# Shaping a nanobody against a GNAT family acetyltransferase

The target, a GNAT family acetyltransferase from Fusobacterium necrophorum: MRLETKRLYLRNWTEEDAEALYHCAKNPKVGPMAGWPAHQNVKESLKIIQDLLLTPYTFALILKEKNEIIGNVSLNIEEENPSSAELGCWMDVPFWGQELGVEALQEIIRLGFEELKLKELWASHFEENQQSRRLQEKCGLRFRYKKENVDCPLIHAVKTKYFNYITREEWLKNERGIAK

The starting nanobody: QVQLQESGGGLVQAGGSLRLSCAASERLDSIKAMGWFRQGPGKEREFAAAIYIETGNTYYADSVKGRFTISRDNDKNTVYLQMNSLKPDDTAVYYCAASTKYRRRGVSSEELYDYWGQGTQVTVSS

Predicted starting complex, target first:
């Protein structure tokens, strides 16, 4: 599957992307704030692609200007509630602060509500992850609840997580308001 | 409960072709993904190819890329593996697998798949 925004191509990951993934994911400022450790080598990145990223709505973000992979955006439909999905987004540090995360997340939200007809989308962030909080707010997600003492074994930490959401009805109302 | 029945295996000379079929007992639109795995003599089972039914996206192991093609026929509830330019190293039991659920696992991971066929033997003679 391939999607397009003003500055980005979104396409599914392939095993050939392992070096590009490593380049982005080796930066310790990226993964740990999302609950996963920085990648140590290309072999680890290949295994992550194989085990976790070859899913239907998980996309490499390609910056059109440089034709480079700069991050990831995902929509993961919940097994126990298939009308709901979890959003994910991460981006390499040099591309922060340019609204590229908002651009990517808005497109995956459109996919979820418009094409997949989902009823609800949600995302979470660690309490200290203010960049993810602001990104989610800019995309129209609003706070629902927090969980304290969440075990995050991949980073050997216990965290407070915030959970934000948006409904299809809210999204459609905003889109129709814009079009009027 | 999904039942899977593979067919189309056999003996073929190197450089030849075979087409494997996997018939599902359920409509394909109720299935999220289907894949082919293979186990050669004395080897661990490994991923060969997969398709996400809803999107039509296909995935291939590097060892078969460009030679194998996975496809589907929704009317027959069947997924195919076209195997061209076969090599002796392609000799294996080929298993069809299916998932009816969304999971946080990629298509090359056996943990994605809930249902497995009995397997069909492919033998490539040198």
């Amino acid at each position: 599957m391939r999607l397009e925004t003003k500055r980005l191509y979104l396409r599914n990951w392939t095993e050939e992307d392992a070096e590009a993934l490593y380049h982005c994911a080796k930066n310790p400022k990226v993964g740990p704030m999302a609950g996963w450790p920085a990648h140590q080598n290309v072999k680890e990145s290949l295994k992550i692609i194989q085990d976790l990223l070859l899913t239907p709505y998980t996309f490499a973000l390609i910056l059109k200007e440089k034709n480079e992979i700069i991050g990831n955006v995902s929509l993961n439909i919940e097994e126990e509630n298939p009308s709901s999905a979890e959003l994910g987004c991460w981006m390499d540090v040099p591309f922060w602060g340019q609204e590229l995360g908002v651009e990517a997340l808005q497109e995956i939200i459109r996919l979820g509500f418009e094409e997949l007809k989902l009823k609800e989308l949600w995302a979470s962030h660690f309490e200290e992850n203010q960049q993810s909080r602001r990104l989610q707010e800019k995309c129209g997600l609003r706070f629902r609840y927090k969980k304290e003492n969440v075990d995050c074994p991949l980073i050997h930490a216990v965290k407070t997580k915030y959970f934000n959401y948006i409904t299809r009805e809210e999204w459609l109302k905003n889109e129709r308001g814009i079009a009027k | 409960q999904v039942q899977l029945q593979e067919s189309g295996g056999g003996l073929v000379q190197a450089g030849g072709s075979l087409r494997l079929s996997c018939a599902a007992s359920e409509r394909l639109d109720s299935i999220k993904a289907m894949g082919w795995f293979r186990q050669g003599p004395g080897k661990e089972r490994e991923f060969a190819a997969a398709i996400y039914i809803e999107t039509g996206n296909t995935y291939y192991a590097d060892s078969v890329k460009g030679r194998f093609t996975i496809s589907r026929d929704n009317d027959k509830n069947t997924v195919y593996l076209q195997m061209n330019s076969l090599k002796p190293d392609d000799t294996a039991v080929y298993y069809c697998a299916a998932s009816t659920k969304y999971r946080r696992r990629g298509v090359s991971s056996e943990e994605l798949y809930d249902y497995w066929g009995q397997g069909t033997q492919v033998t490539v003679s040198s």

The site centres on target residues Gln50 to Tyr57, with Met1 and Asn12 nearby, and extends to an acidic patch around Glu79 and Glu86. The nanobody approaches mainly through its CDR2 and CDR3 loops. Numbering is sequential along each chain and follows no antibody scheme.

All structures, and all verdicts on whether binding rises, falls or holds, come from computation rather than measurement. Each round makes replacements in the incumbent, the best nanobody so far, and is judged against it.

## Round 1

What follows from Thr55 to Val with Val107 to Ile? The binder's threonine rests against target Tyr57, while Val107 contacts target Leu54 and shares a backbone hydrogen bond with it.

The pair is predicted to boost binding and is carried forward. Val55 touches target Met1 as well as Tyr57, perhaps favoring its nonpolar side chain. Ile107 keeps only the backbone bond, and binder Glu54 loses its hydrogen bond to target Tyr57. Neither replacement can be credited alone.

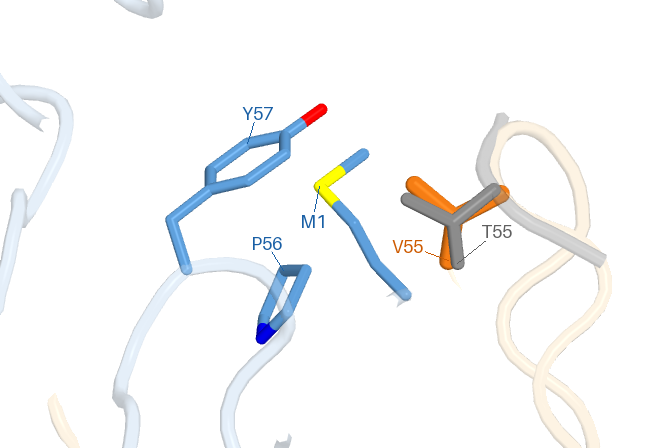
Thr55 to Val beside target Met1, Pro56 and Tyr57, with the old side chain gray, the new orange and the target blue. These views use one predicted model apiece and draw its polar contacts as dashes; the text follows the consensus of the predictions, so the two can differ.

## Round 2

How do Tyr59 to Gly and Gly106 to Ile fare? Tyr59 leans on target Leu54, and Gly106 hydrogen-bonds backbone to backbone with target Asp51.

They are predicted to destabilize the complex greatly, and no reliable binding arrangement emerges. Either losing the ring or crowding the glycine position could be responsible.

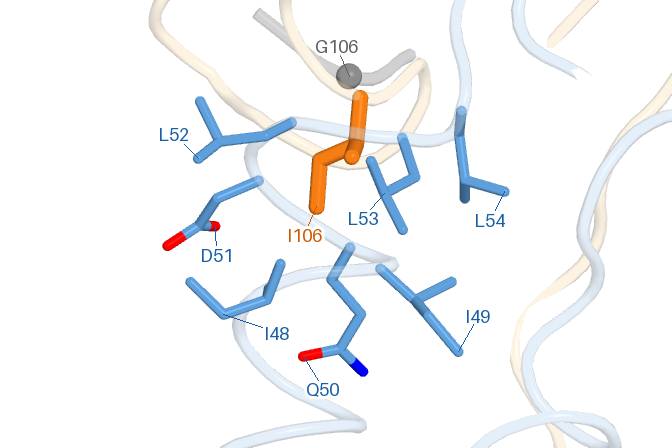
Gly106 to Ile, overlaid on the incumbent's pose, near target Gln50, Asp51 and Leu54.

## Round 3

What about Tyr59 to His with Arg105 to Phe? The tyrosine contacts target Leu54; the arginine only grazes target Asp51, Leu52 and Thr55.

This variant is far inferior by the score, and its placement is uncertain. Polar histidine may cover the leucine poorly, though the phenylalanine could also be at fault.

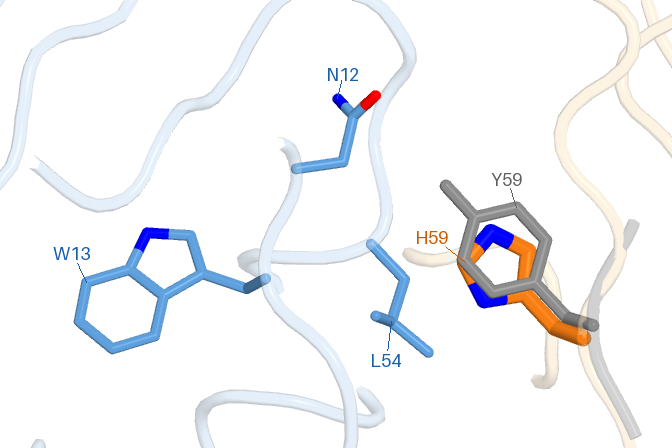
Tyr59 to His near target Asn12, Trp13 and Leu54.

## Round 4

Ser109 makes no consistent contact with the target, so what does Ser109 to Gly do?

It is predicted to diminish binding sharply, leaving no dependable pose. Contacts do not explain this; glycine may make the loop too flexible.

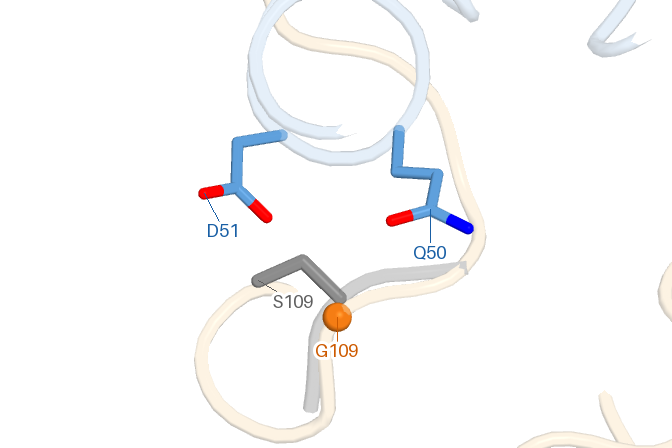
Ser109 to Gly, overlaid on the incumbent's pose, near target Gln50 and Asp51.

## Round 5

What comes of Arg104 to Thr? The arginine lies against target Asn76 and forms a salt bridge with target Glu86.

The replacement is predicted to destabilize the complex severely, and the nanobody cannot be placed with confidence. Short, neutral threonine presumably forfeits both reach and charge pairing.

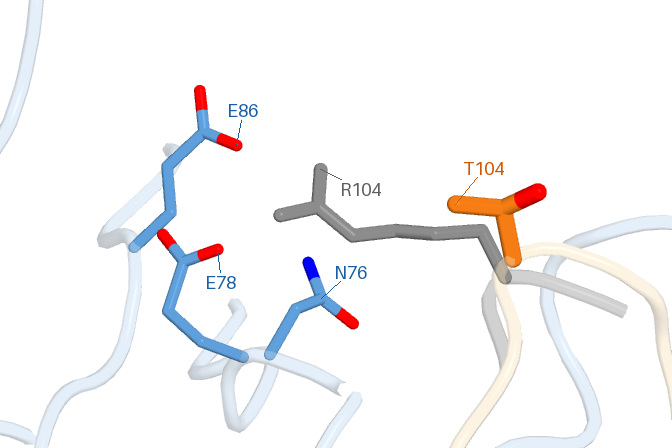
Arg104 to Thr near target Asn76, Glu78 and Glu86.

## Round 6

How does Ile107 to Met with Ser108 to Gly compare? Ile107 pairs its backbone with that of target Leu54, and Ser108 hydrogen-bonds to the backbone of target Gln50.

By the score it is far inferior, with unresolved geometry. Losing the hydroxyl or loosening the loop might account for that.

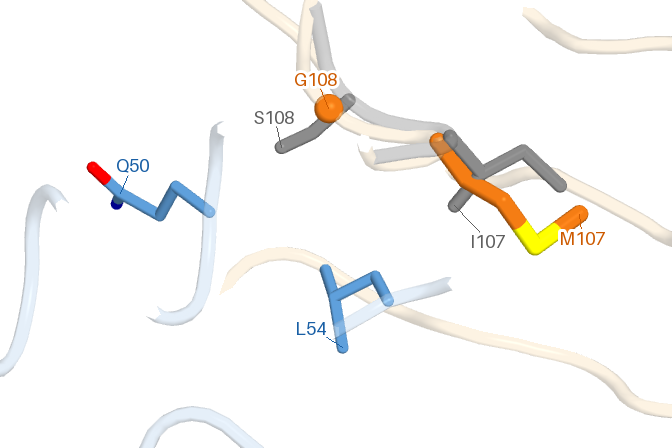
Ile107 to Met and Ser108 to Gly near target Gln50 and Leu54.

## Round 7

What results from Thr58 to Leu and Arg105 to Ile? Thr58 has no lasting target contact, and Arg105 brushes target Asp51, Leu52 and Thr55.

Together they are predicted to stabilize the complex, and both join the incumbent. Leu58 still lacks a steady partner, while Ile105 skims target Asp51, Leu54 and Thr55. These contacts leave the gain unexplained.

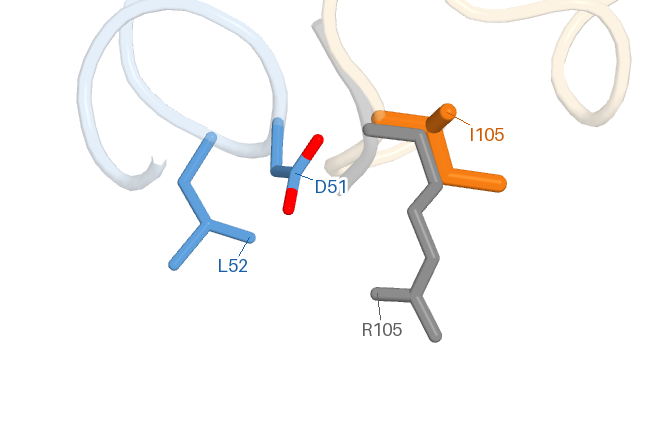
Arg105 to Ile near target Asp51 and Leu52.

## Round 8

What is the effect of Tyr52 to Ile? The tyrosine sits against target Leu54, Thr55 and Pro56 and hydrogen-bonds to that leucine's backbone.

Isoleucine is predicted to diminish binding greatly, with no trustworthy pose. It lacks both the broad ring and the hydroxyl, so hydrophobicity alone seems insufficient.

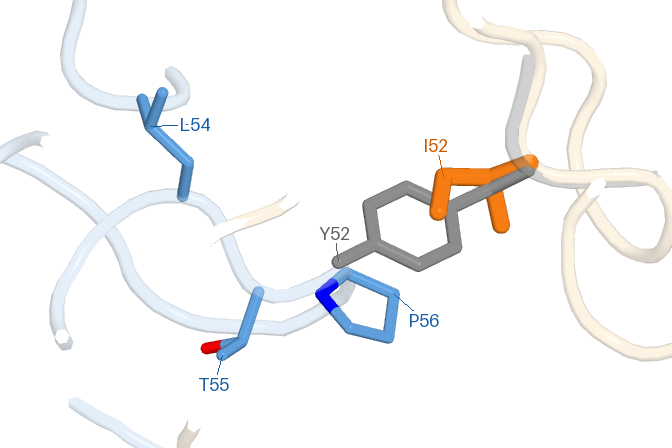
Tyr52 to Ile, overlaid on the incumbent's pose, near target Leu54, Thr55 and Pro56.

## Round 9

Where do Asn57 to Thr and Ser109 to Gly lead? Asn57 touches target Met1 and hydrogen-bonds to its backbone and to target Asn12. Ser109 now grazes target Gln50 and Asp51.

The result is far inferior by the score, its interface uncertain. Gly109 already fares badly alone, so this says little about Thr57.

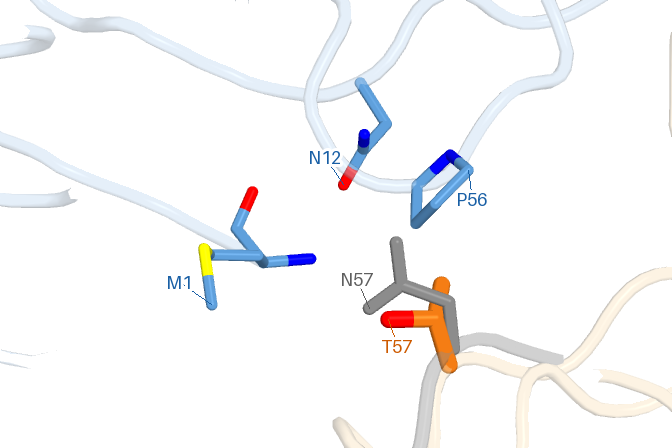
Asn57 to Thr, overlaid on the incumbent's pose, near target Met1 and Asn12.

## Round 10

Gly106 shares a backbone hydrogen bond with target Asp51; what happens with Gly106 to Lys?

Lysine is predicted to destabilize the complex heavily, and no convincing pose remains. Read alongside round 2, this suggests that the position needs glycine's small size or unusual backbone freedom.

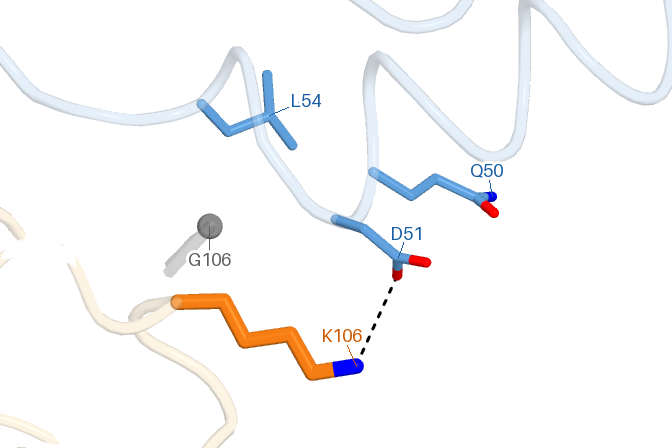
Gly106 to Lys near target Gln50, Asp51 and Leu54.

## Round 11

How do Arg103 to His and Ile107 to Trp perform? Arg103 forms a salt bridge with target Glu79, and Ile107 has its backbone bond to target Leu54.

They are predicted to diminish binding steeply, leaving the docking in doubt. Mostly neutral histidine probably gives up the bridge, and tryptophan may be too bulky.

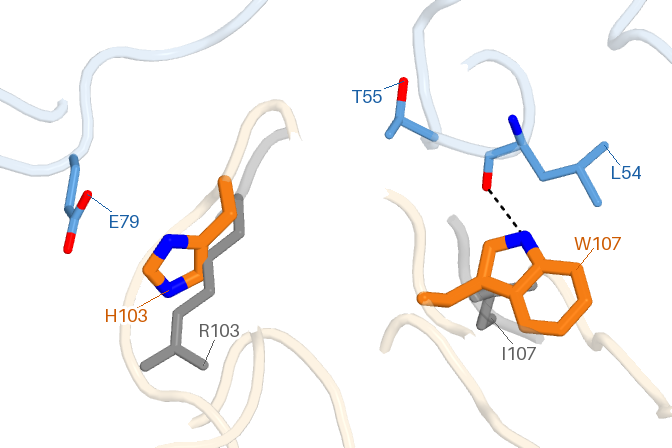
Arg103 to His and Ile107 to Trp near target Leu54, Thr55 and Glu79.

## Round 12

What do Asn57 to Ile and Tyr102 to Trp bring? Asn57 hydrogen-bonds to target Met1 and Asn12, while Tyr102 rests on target Pro56 and Ile77.

The score rates this variant far inferior, and its contacts cannot be read reliably. Isoleucine's side chain cannot hydrogen-bond, and the larger ring may also fit poorly.

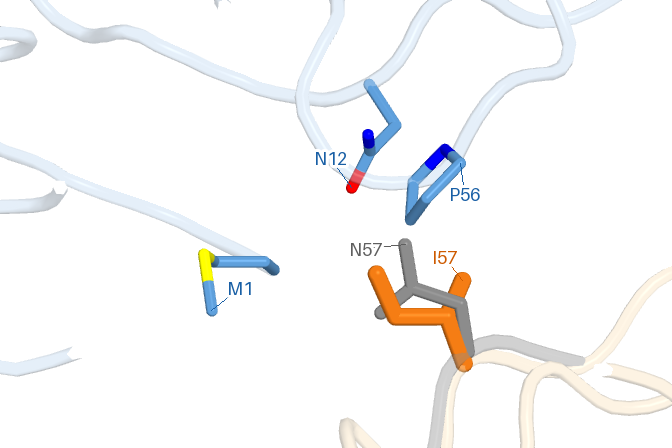
Asn57 to Ile, overlaid on the incumbent's pose, near target Met1 and Asn12.

## Round 13

What does Ser108 to Leu do? In the incumbent, the serine only brushes target Gln50 and Leu54.

It is predicted to boost binding strongly, giving a new incumbent. Leu108 settles against both residues, and binder Val55 trades its contact with target Met1 for target Pro56. The larger side chain probably buries nonpolar surface that serine leaves exposed.

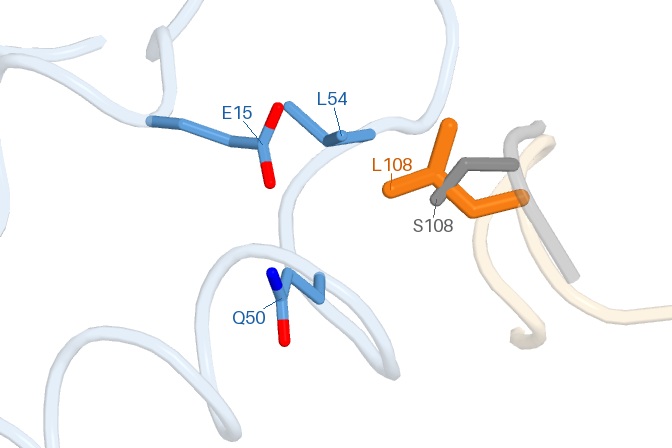
Ser108 to Leu near target Glu15, Gln50 and Leu54.

## Round 14

What about Tyr52 to Lys with Lys101 to Asn? Tyr52 spans target Leu54 to Pro56, and Lys101 lies against target Glu79 in a salt bridge.

The combination is predicted to destabilize the complex greatly and yields no assured pose. Removing the ring, the charge pair or both is the likely cause.

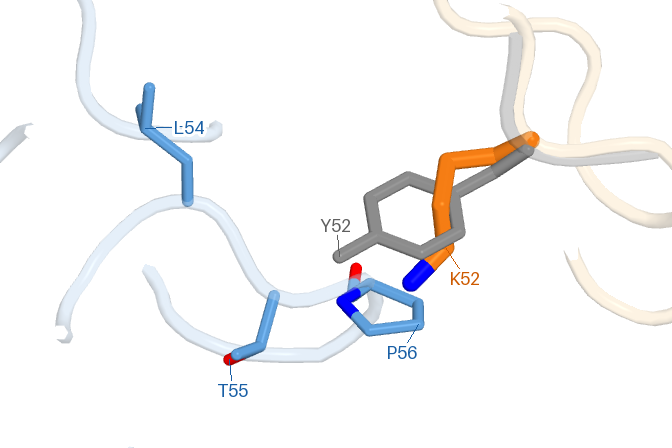
Tyr52 to Lys, overlaid on the incumbent's pose, near target Leu54, Thr55 and Pro56.

## Round 15

How do Tyr52 to Leu and Ile107 to Val fare? Both old residues hydrogen-bond to the backbone of target Leu54, and the tyrosine covers target Leu54 to Pro56.

They are far inferior by the score. Binder Leu52 retains contact with target Thr55 and Pro56, but Val107 scarcely reaches target Leu54 and both hydrogen bonds vanish. Tyr102 also leaves target Pro56, and Arg104 loses a salt bridge to target Glu78. Since valine makes its backbone bond in the starting design, the missing tyrosine is the likelier cause.

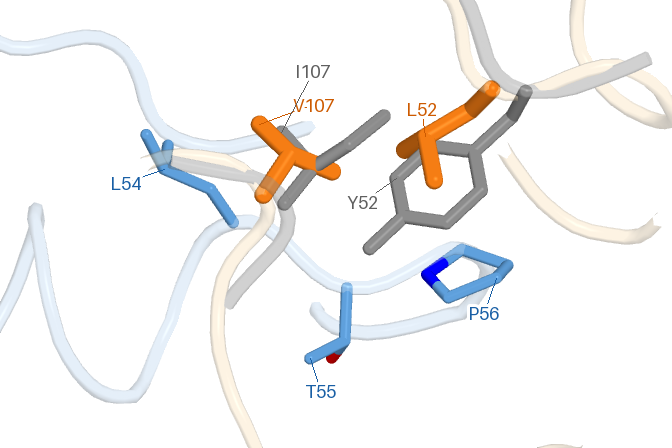
Tyr52 to Leu and Ile107 to Val near target Leu54, Thr55 and Pro56.

## Round 16

What follows from Tyr102 to His and Leu108 to Arg? Tyr102 contacts target Pro56 and Ile77; Leu108 contacts target Gln50 and Leu54.

The pair is predicted to diminish binding. Arg108 keeps both contacts and adds a salt bridge to target Glu15, but His102 holds only target Ile77, and Arg103 no longer nestles against target Glu79. The added bridge apparently cannot offset what is lost.

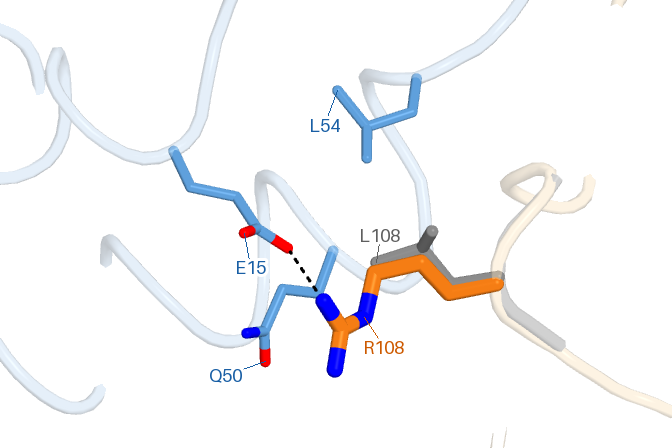
Leu108 to Arg near target Glu15, Gln50 and Leu54.

## Round 17

What comes of Tyr52 to Thr with Arg104 to Lys? Tyr52 engages target Leu54 to Pro56, while Arg104 touches target Asn76 and forms salt bridges with target Glu78 and Glu86.

The variant is far inferior by the score, without a credible pose. Lysine keeps the charge but lacks arginine's forked tip; losing Tyr52, however, may be explanation enough.

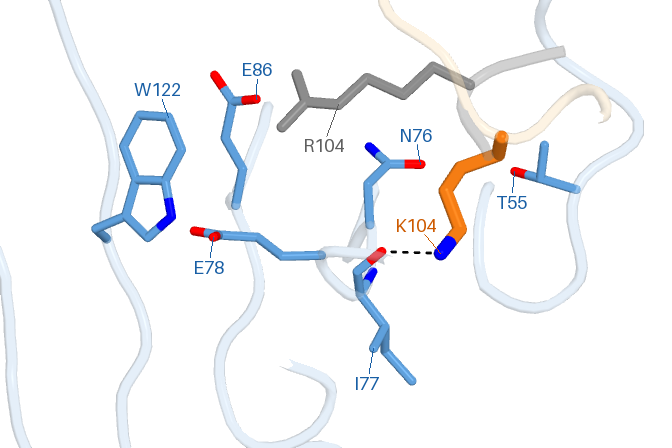
Arg104 to Lys near target Asn76, Glu78 and Glu86.

## Round 18

How do Lys101 to Asp and Tyr102 to Asp compare? The lysine pairs with target Glu79, and the tyrosine lies on target Pro56 and Ile77.

They are predicted to destabilize the complex severely, and the binding mode becomes uncertain. The acidic patch probably repels the new negative charges, and the ring is gone too.

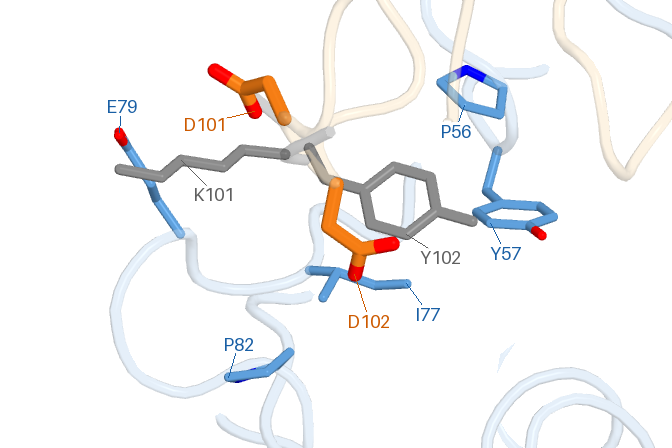
Lys101 to Asp and Tyr102 to Asp, overlaid on the incumbent's pose, near target Pro56, Ile77 and Glu79.

## The resulting design

The best design is the incumbent from round 13: QVQLQESGGGLVQAGGSLRLSCAASERLDSIKAMGWFRQGPGKEREFAAAIYIEVGNLYYADSVKGRFTISRDNDKNTVYLQMNSLKPDDTAVYYCAASTKYRRIGILSEELYDYWGQGTQVTVSS

It carries Thr55 to Val, Thr58 to Leu, Arg105 to Ile, Val107 to Ile and Ser108 to Leu. It is far superior to the start by the score, and its interface is predicted with confidence.

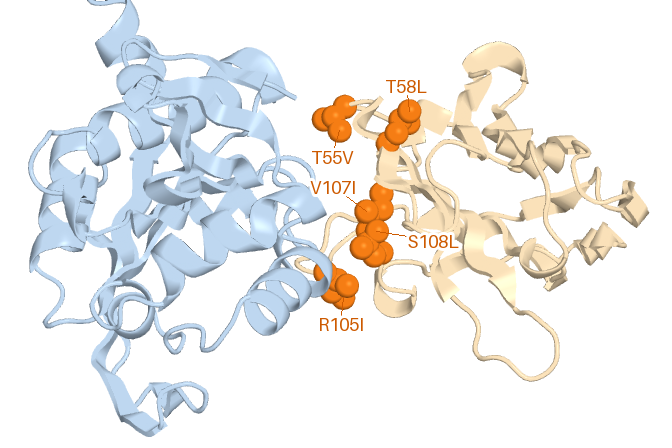
The whole final complex, target pale blue and binder pale orange, with side chains that differ from the start as orange spheres.

## What this target wants

Around target Leu54 and Pro56, the predictions favor aromatic and aliphatic cover from binder Tyr52, Val55, Tyr59, Tyr102 and Leu108. Single replacements give the clearest support to Tyr52 and Leu108. Binder Tyr52, Asn57, Gly106 and Ile107 supply hydrogen bonds to the target's backbone.

At the acidic patch they favor long, positive side chains: binder Lys101 and Arg103 facing target Glu79, and Arg104 facing target Glu78 and Glu86. In the framework, binder Lys65 pairs with target Glu16.

The predictions argue against removing the binder's interface tyrosines, giving position 106 a large side chain, putting glycine at 109, or placing short neutral or acidic residues opposite the acidic patch.